Nanobody variants against acylphosphatase

The target is acylphosphatase from the Terrabacteria group: MEKIRKHIIFRGSVQGVGFRYTAYYAAQQYGVSGWVRNLYDGSVEAEFEGTQADIDSTVACIDNGRFIRIESMEVERIPTEGGSVFSIR

The starting nanobody, numbered sequentially along its chain, is: QLQLQESGPGLVKPSETLSLTCTVSGGSVSESYVRWGWIRQPPGKGLEWIGHILNGRFTKYEPSLENRVTISVDTSKNQFSLKLSSVTAADTAVYYCARNDLLLGTTHRGQGTLVTVSS

This is the structural model for those sequences.
């Protein structure tokens, strides 16, 4: 399966609820590289690189977080970078 | 045209399991970034979220119901279901299935079905 990279803005009750921690561990579980950070407007921005299925599983695992309430997402496919690390910024 | 239709028994005895099915037409239960969920409205009360399933495998449940609820998907029939065990009169409500589209930020709800828990 070919690797892709997605840029996602998560909106909702997504800051102050363990989102970045949850994203880090979900990405480790599914072998997804990239990063996650909080934005000043209260949203969370991330990039995920992996197979389509692994990215979808990572996002679903984040959505399963007990206090995380994702209300909407803005998703864009972007060029791959080839990394193997997922970091919190 | 997306349509959601609840089906199942309208009367359930105390201590038994409430079981409902939602049949989806005009969409797929396997669709990415879509939550398939159940909500209910007890008589004289507001709407209560029960739980949802995402990607056919990632379930999230209301914590107070977590030990009694199972939501599952049957992709071959394009259906998803609710099982709520050990029911009491407090579980009497109108039950709705729902589709929550995370990319659009919208929710589509079925018409609802009354389930009464009574001896």
């Amino acid at each position: 399966m070919e690797k892709i990279r997605k840029h996602i803005i998560f909106r909702g009750s997504v800051q102050g609820v363990g989102f970045r921690y949850t994203a880090y561990y979900a990405a480790q579980q599914y072998g997804v590289s990239g990063w996650v950070r909080n934005l000043y407007d209260g949203s969370v921005e991330a990039e995920f690189e992996g197979t389509q299925a692994d990215i979808d599983s990572t996002v679903a695992c984040i959505d399963n977080g007990r206090f995380i309430r994702i209300e909407s997402m803005e998703v864009e496919r972007i060029p791959t970078e080839g990394g193997s690390v997922f970091s919190i910024r | 045209q997306l349509q959601l239709q609840e089906s199942g028994p309208g009367l359930v005895k105390p201590s038994e399991t409430l079981s409902l099915t939602c049949t989806v037409s005009g969409g797929s239960v396997s669709e990415s970034y879509v939550r398939w969920g159940w909500i209910r409205q007890p008589p004289g009360k507001g709407l209560e979220w029960i739980g949802h399933i995402l990607n056919g495998r990632f379930t999230k449940y209301e914590p107070s119901l977590e030990n009694r609820v199972t939501i599952s998907v049957d992709t071959s029939k394009n259906q998803f279901s609710l099982k709520l065990s050990s029911v009491t009169a407090a579980d009497t409500a109108v039950y709705y299935c729902a589709r929550n589209d995370l990319l659009l930020g919208t929710t589509h709800r079925g018409q609802g079905t009354l389930v009464t828990v009574s001896s």

All structures and binding outcomes here are computer predictions, not measurements.

1. Which way does predicted affinity move with proline in place of Arg57, in the binder's CDR2 loop? Prediction: it stays about where it is. Arg57 only grazes target Ser57, and proline makes no lasting contact, so there seems to be little to lose here. The starting sequence remains the working design, the one each variant is built on and compared with.

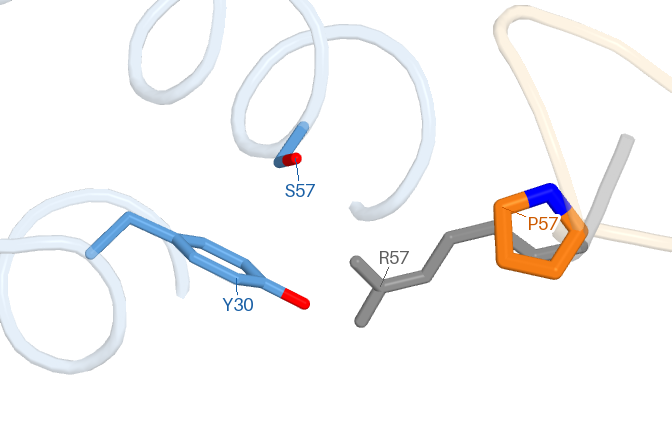
Proline (orange) in place of binder Arg57 (gray), with target Tyr30 and Ser57 in blue. Dashes in these pictures mark polar contacts in a single prediction; the text counts only contacts that most of the models share.

2. If we put phenylalanine in place of Leu103, in CDR3, do we lose affinity? Prediction: yes, affinity falls. Leucine rests against target Val75, and the aromatic ring reaches both Val75 and Met73. Elsewhere, however, hydrogen bonds disappear between binder Tyr33 and target Lys6 and between binder His52 and target Asp63. Making room for the ring may disturb the surrounding fit. Leu103 stays.

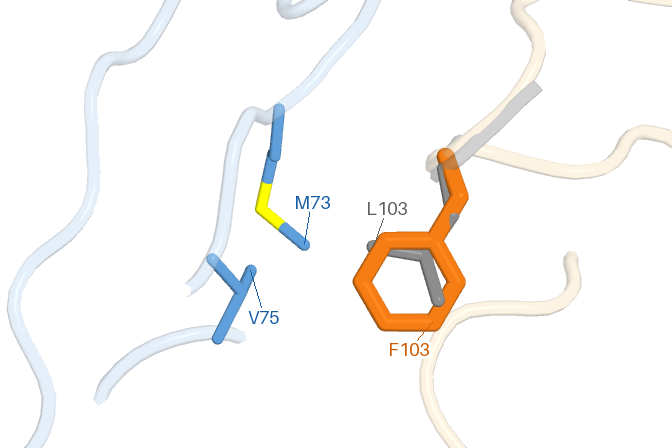
Phenylalanine in place of binder Leu103, with target Met73 and Val75.

3. Does glutamine in place of Gly105, in CDR3, undermine what the working design already does well? Prediction: yes, it weakens binding. Glycine just brushes target Glu71 and Ser72, whereas glutamine settles against Ser72. That contact may not repay the cost of confining a long, polar side chain, and the mutation is dropped.

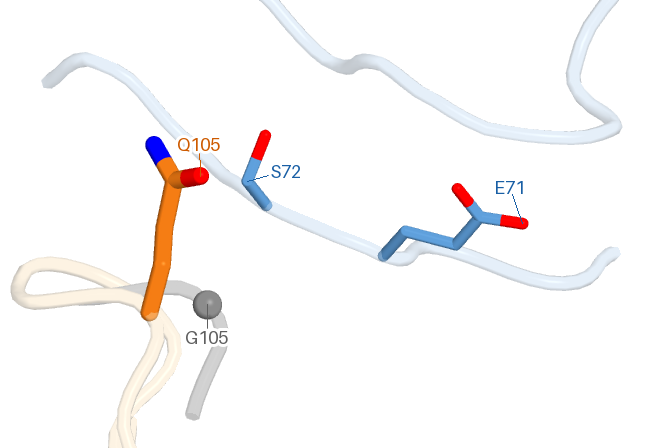
Glutamine in place of binder Gly105, with target Glu71 and Ser72.

4. Consider lysine in place of Ser32, in CDR1. Does it raise, lower or preserve binding? Prediction: it lowers it. The serine's hydrogen bond to target Asp56 becomes a salt bridge. Opposite charges attract, but lysine must give up both flexibility and surrounding water to pair up, so a short hydroxyl side chain may be the more economical partner. Ser32 stays.

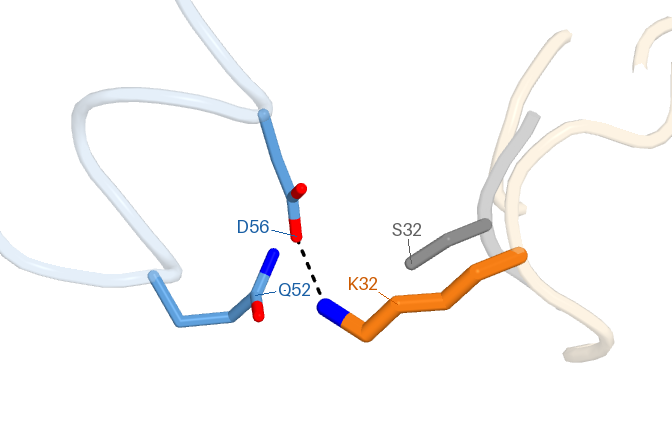
Lysine in place of binder Ser32, with target Gln52 and Asp56.

5. With valine in place of Leu103 and alanine in place of Gly105, both in CDR3, would you expect a stronger or a weaker binder? Prediction: stronger. Where leucine presses on target Val75, the shorter valine only skims Met73 and Val75. Alanine, like glycine, lightly touches target Glu71 and Ser72. Binder Tyr33 now reaches target Val75, while binder His52 loses its hydrogen bond to target Asp63. Valine may leave the tyrosine more room, but neither mutation can be credited separately. Both enter the working design.

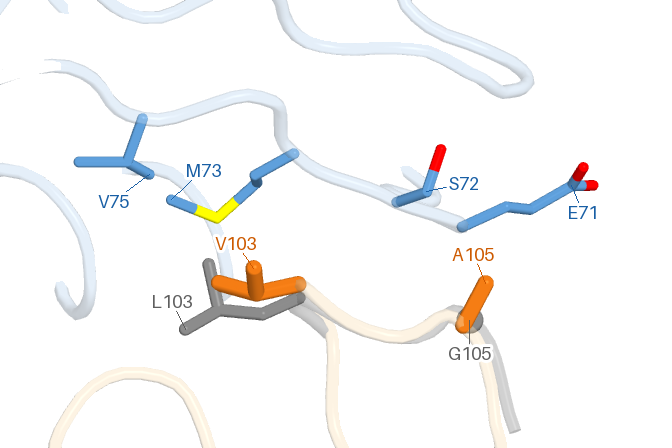
Valine and alanine in place of binder Leu103 and Gly105, with target Glu71, Ser72, Met73 and Val75.

6. Which way does affinity move with arginine in place of Thr59, in CDR2, and glycine back in place of Ala105, in CDR3? Prediction: downward. Before and after, binder position 59 makes only glancing contact with target Asn64, as does position 105 with target Glu71 and Ser72. The contacts explain neither the decline nor which mutation causes it. Both are set aside.

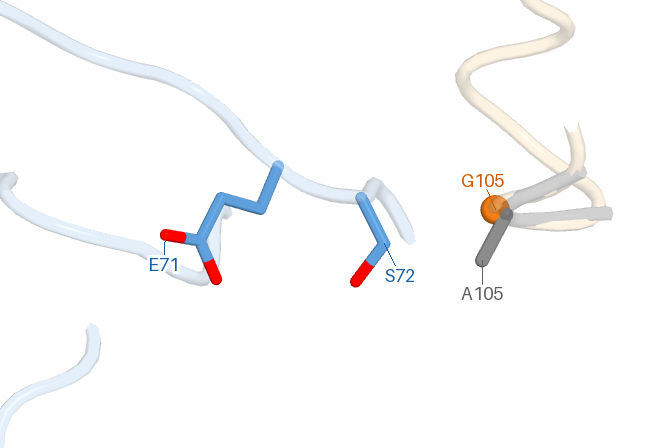
Glycine in place of binder Ala105, with target Glu71 and Ser72.

7. If we put threonine in place of Arg35, in CDR1, do we lose affinity? Prediction: yes, it falls steeply. Arginine forms a salt bridge with target Asp63 and a hydrogen bond to the backbone of target Ile70. Threonine, short and uncharged, holds no steady contact. Binder His52 and Lys60 pick up contacts with Asp63, but binder Ser32 and Tyr33 lose their hydrogen bonds to target Asp56, and Tyr33 comes away from target Val59. Arg35 appears to anchor its loop, and it stays.

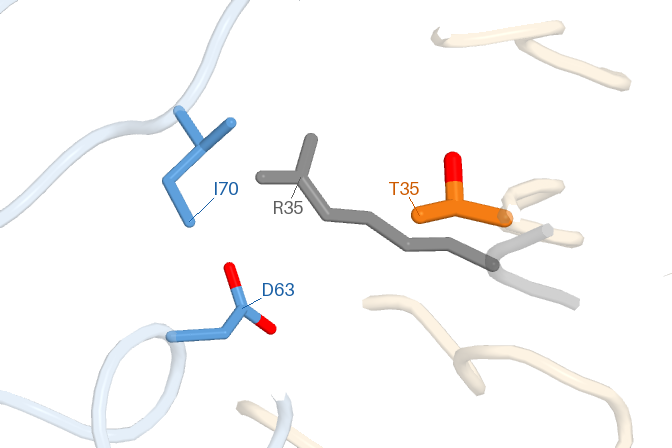
Threonine in place of binder Arg35, with target Asp63 and Ile70.

8. Does tryptophan in place of Val103, in CDR3, undermine the working design? Prediction: yes, severely. Valine sits lightly beside target Met73 and Val75. The tryptophan variant cannot be placed on the target with confidence, so its contacts are unknown. Together with the phenylalanine result, this suggests that the position has little room for an aromatic side chain. Val103 stays.

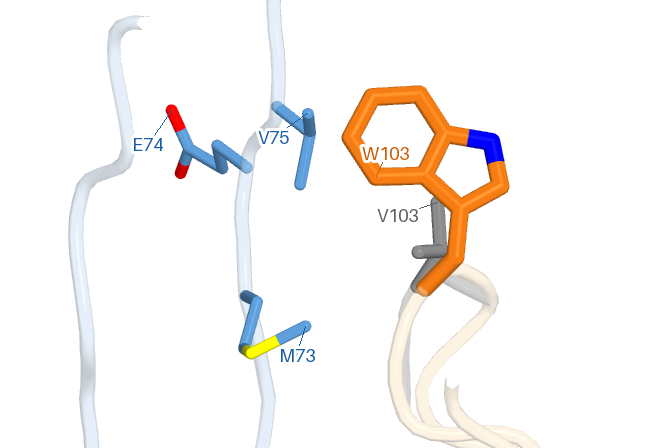
Tryptophan in place of binder Val103, with target Met73, Glu74 and Val75.

9. Consider leucine in place of Arg35, in CDR1. Does it raise, lower or preserve binding? Prediction: it lowers it greatly. Leucine merely grazes target Asp63 and Ile70, and its hydrocarbon side chain can supply neither the salt bridge nor the hydrogen bond. Binder Phe58 also loses contact with target Cys61. Binder His52 gains a hydrogen bond to Asp63 and binder Leu102 meets target Glu71 and Ser72, apparently without compensating. As with threonine, the likely lack is arginine's combination of reach and charge, and Arg35 is kept.

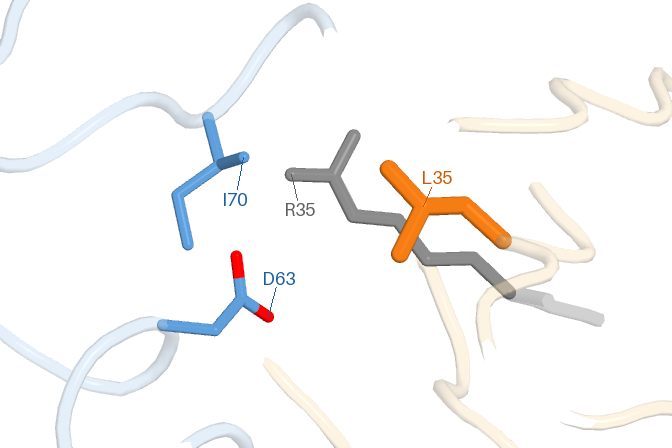
Leucine in place of binder Arg35, with target Asp63 and Ile70.

10. With lysine in place of Tyr33, in CDR1, would you expect a stronger or a weaker binder? Prediction: much weaker. Tyrosine hydrogen-bonds to target Lys6 and Asp56 while lying against target Val59, Met73 and Val75. Lysine forms a salt bridge with Asp56, but it keeps only Met73 of that hydrophobic patch and brings a positive charge near Lys6. Lost packing and repulsion probably outweigh the new ion pair. Tyr33 stays.

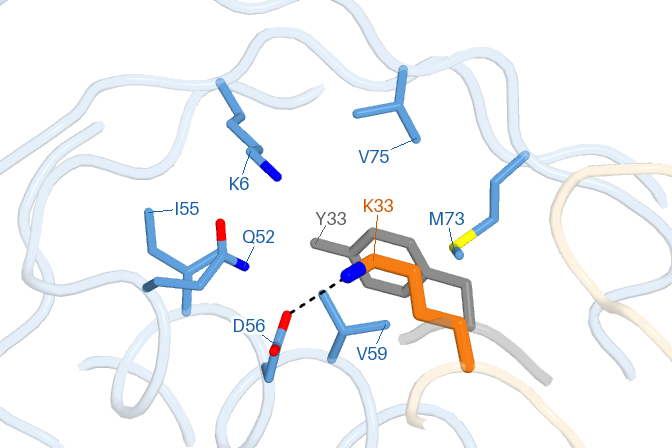
Lysine in place of binder Tyr33, with target residues including Lys6, Asp56, Val59, Met73 and Val75.

11. Which way does affinity move with isoleucine in place of Thr59, in CDR2? Prediction: sharply downward. Both residues scarcely touch target Asn64, and the one change elsewhere is that neighbouring binder Phe58 parts from target Cys61. Isoleucine keeps threonine's branched shape while losing its hydroxyl and adding bulk, but the contacts do not account for so large a fall. Thr59 stays.

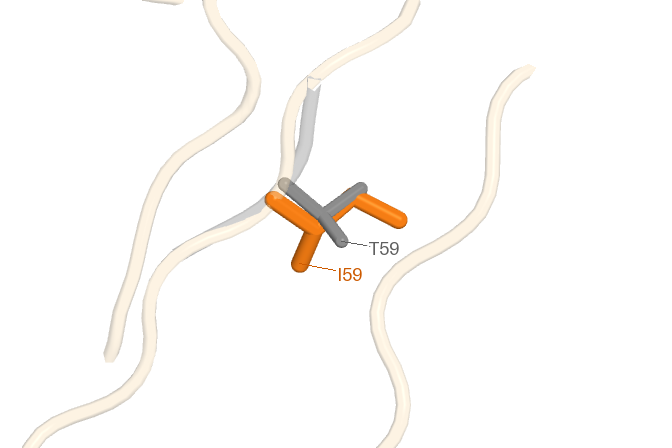
Isoleucine in place of binder Thr59, with no target residue near enough to be drawn.

12. If we put serine in place of Leu102, in CDR3, do we lose affinity? Prediction: yes, affinity drops. Leucine nestles against target Ile70 and Met73, and its backbone hydrogen-bonds to that of Met73. Serine trades all this for contact with target Glu71. Binder Arg35 gains contacts with target Ile70 and Glu71, and binder His52 with target Asp63, while binder Ser32, Tyr33 and Phe58 let go of target Asp56, Lys6 and Ser57 respectively. The hydrophobic leucine probably helps align CDR3 with the target strand, and it is retained.

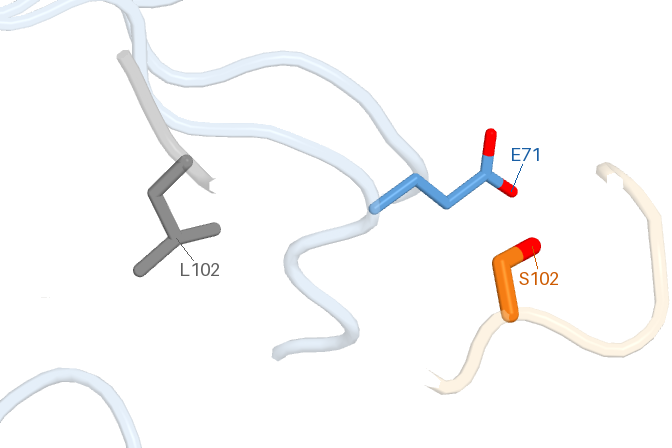
Serine in place of binder Leu102, with target Glu71 and the old binder laid onto the new pose.

13. Does tyrosine in place of Ala105, in CDR3, undermine the working design? Prediction: yes, binding weakens. Tyrosine lies against target Glu71 and Ser72, which alanine only brushes, while binder Phe58 loses contact with target Cys61. As with glutamine, more local contact brings no benefit, which suggests that a small residue suits this position. Ala105 stays.

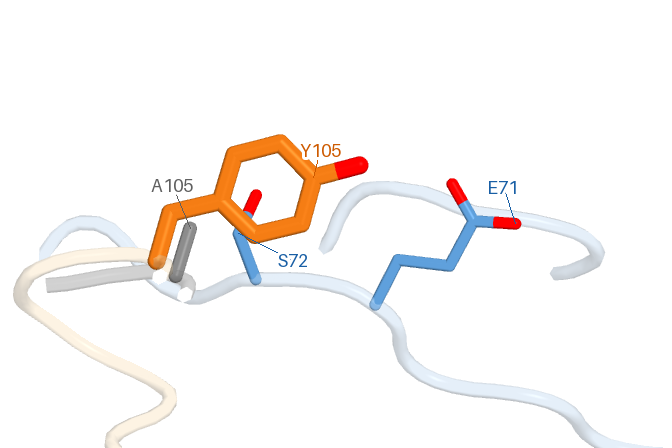
Tyrosine in place of binder Ala105, with target Glu71 and Ser72.

14. Consider tyrosine in place of Asn55, in CDR2. Does it raise, lower or preserve binding? Prediction: it lowers it. Asparagine hydrogen-bonds to the backbone of target Asp56, whereas tyrosine leans on Asp56 and Ala60 of the target helix. Binder His52 gains a hydrogen bond to target Asp63, but binder Ser32 and Tyr33 lose theirs to Asp56, and Tyr33 leaves target Val59. The ring may crowd the spot where CDR1 meets the helix. Asn55 stays.

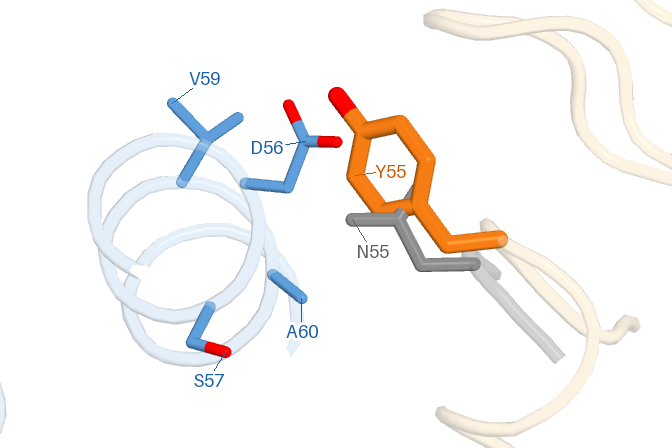
Tyrosine in place of binder Asn55, with target Asp56, Ser57, Val59 and Ala60.

15. With histidine in place of Lys60, in CDR2, and tryptophan in place of Leu102, in CDR3, would you expect a stronger or a weaker binder? Prediction: far weaker. Lysine hydrogen-bonds to the target backbone at Asp63, Gly65 and Ile68, while histidine bonds to Asp63 and rests on Asp63 and Asn64. Tryptophan keeps leucine's contacts, extends to target Val59, Asp63 and Ser72, and bonds to the backbone of target Ile70. Binder His52 also bonds to Asp63. However, binder Tyr33 loses target Asp56 and Val59, and binder Phe58 loses target Cys61. Tryptophan may compete with Tyr33 for space, though either mutation could be responsible. Neither is kept.

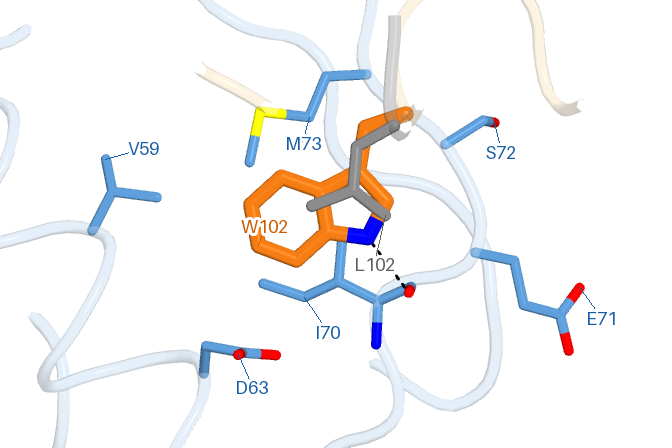
Tryptophan in place of binder Leu102, with target Val59, Asp63 and Ile70 through Met73.

16. Which way does affinity move with glutamine in place of Tyr33, in CDR1, and lysine in place of Asn55, in CDR2? Prediction: downward. Glutamine retains only target Met73 among tyrosine's partners. Lysine gives up asparagine's hydrogen bond and lies along target Asp56, Ser57 and Ala60. Binder Ser32 gains packing against Asp56, binder Phe58 exchanges target Ser57 for Asn64, and binder Leu102 loses target Ile70. The missing ring is a plausible cause, but the pair does not isolate it. The working design is unchanged.

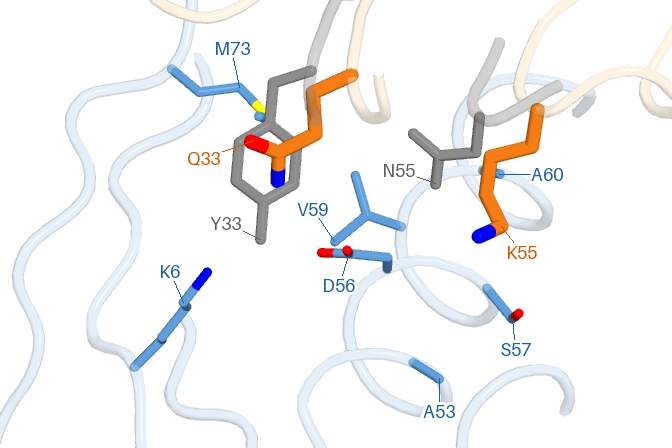
Glutamine and lysine in place of binder Tyr33 and Asn55, with target residues including Lys6, Asp56, Ser57, Ala60 and Met73.

17. If we put glutamine in place of Lys60, in CDR2, do we lose affinity? Prediction: no, we gain it. Lysine's hydrogen bonds to the target backbone at Asp63, Gly65 and Ile68 give way to faint contact with Asp63, Asn64 and Gly65, so the contacts alone do not explain the gain. One possibility is that a neutral amide is easier to draw out of water than a charged amine. Gln60 joins the working design.

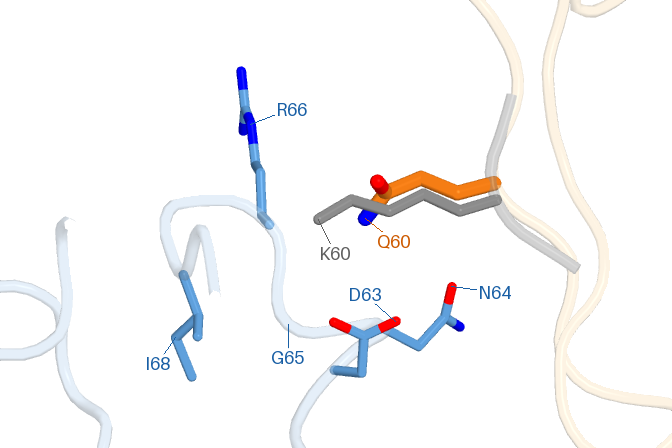
Glutamine in place of binder Lys60, with target Asp63 through Arg66 and Ile68.

18. Does methionine in place of Leu54, in CDR2, undermine what the working design already does well? Prediction: no, it builds on it, and by a wide margin. Both side chains sit against target Ala60 and Asp63. With methionine, binder Asn55 also closes against target Asp56, and binder Gln60 against target Asn64. The flexible, unbranched side chain may let the whole loop settle more snugly along the helix. Met54 is carried forward.

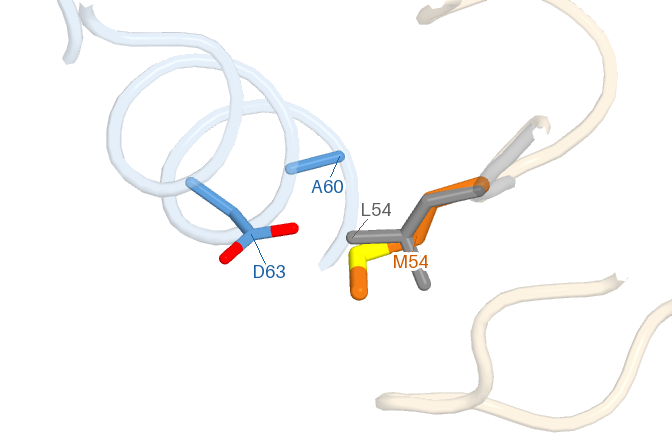
Methionine in place of binder Leu54, with target Ala60 and Asp63.

19. Consider arginine in place of Tyr33, in CDR1, with leucine in place of Thr59, in CDR2. Do they raise, lower or preserve binding? Prediction: they lower it greatly. In the working design, Tyr33 bonds to target Lys6 and Asp56 and covers the hydrophobic patch, while the backbone of Thr59 hydrogen-bonds to target Asn64. The variant has no reliable modelled arrangement, so its contacts cannot be read. Earlier mutations at each position also fare poorly, so either or both may be responsible. Neither is adopted.

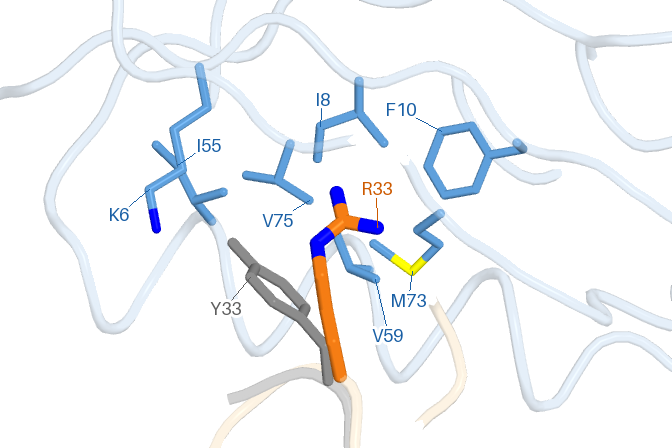
Arginine in place of binder Tyr33, with the variant laid onto the earlier design's pose beside target residues including Lys6, Val59, Met73 and Val75.

The best design overall is variant 18, which carries Met54, Gln60, Val103 and Ala105. It is predicted to bind far better than the starting nanobody, and its interface is modelled with confidence.

Its sequence is: QLQLQESGPGLVKPSETLSLTCTVSGGSVSESYVRWGWIRQPPGKGLEWIGHIMNGRFTQYEPSLENRVTISVDTSKNQFSLKLSSVTAADTAVYYCARNDLVLATTHRGQGTLVTVSS

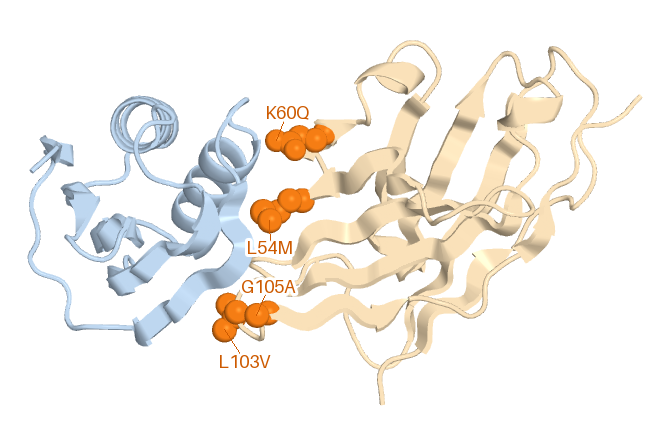
The whole final complex, with the target in pale blue, the binder in pale orange and the side chains that differ from the start as orange spheres.

What does this target want from a binder? In CDR1, the predictions favor a long, positively charged arginine at 35, linking target Asp63 with the backbone of Ile70. They favor tyrosine at 33, which combines hydrogen bonds to target Lys6 and Asp56 with packing against Val59, Met73 and Val75, and a small serine at 32 as a further partner for Asp56.

Along the target helix, they favor flexible, hydrophobic methionine at binder position 54, against target Ala60 and Asp63, and neutral glutamine over lysine at binder position 60, where in the final model it bonds to the target backbone at Asp63 and Asn64. Binder Asn55 offers a compact polar side chain to target Asp56 and Ser57, binder Phe58 covers target Ala60, Cys61 and Asn64, and binder Thr59 bonds to Asn64 through its backbone. At the target strand, they favor leucine at binder position 102, paired backbone to backbone with target Met73, along with the small valine and alanine at 103 and 105.

The predictions argue against giving up binder Arg35, Tyr33 or Thr59, and against lysine at 32, tyrosine at 55, serine at 102, aromatic rings at 103 and large side chains at 105. An added contact or salt bridge often comes with weaker predicted binding here, so judge each mutation by what happens across the whole interface.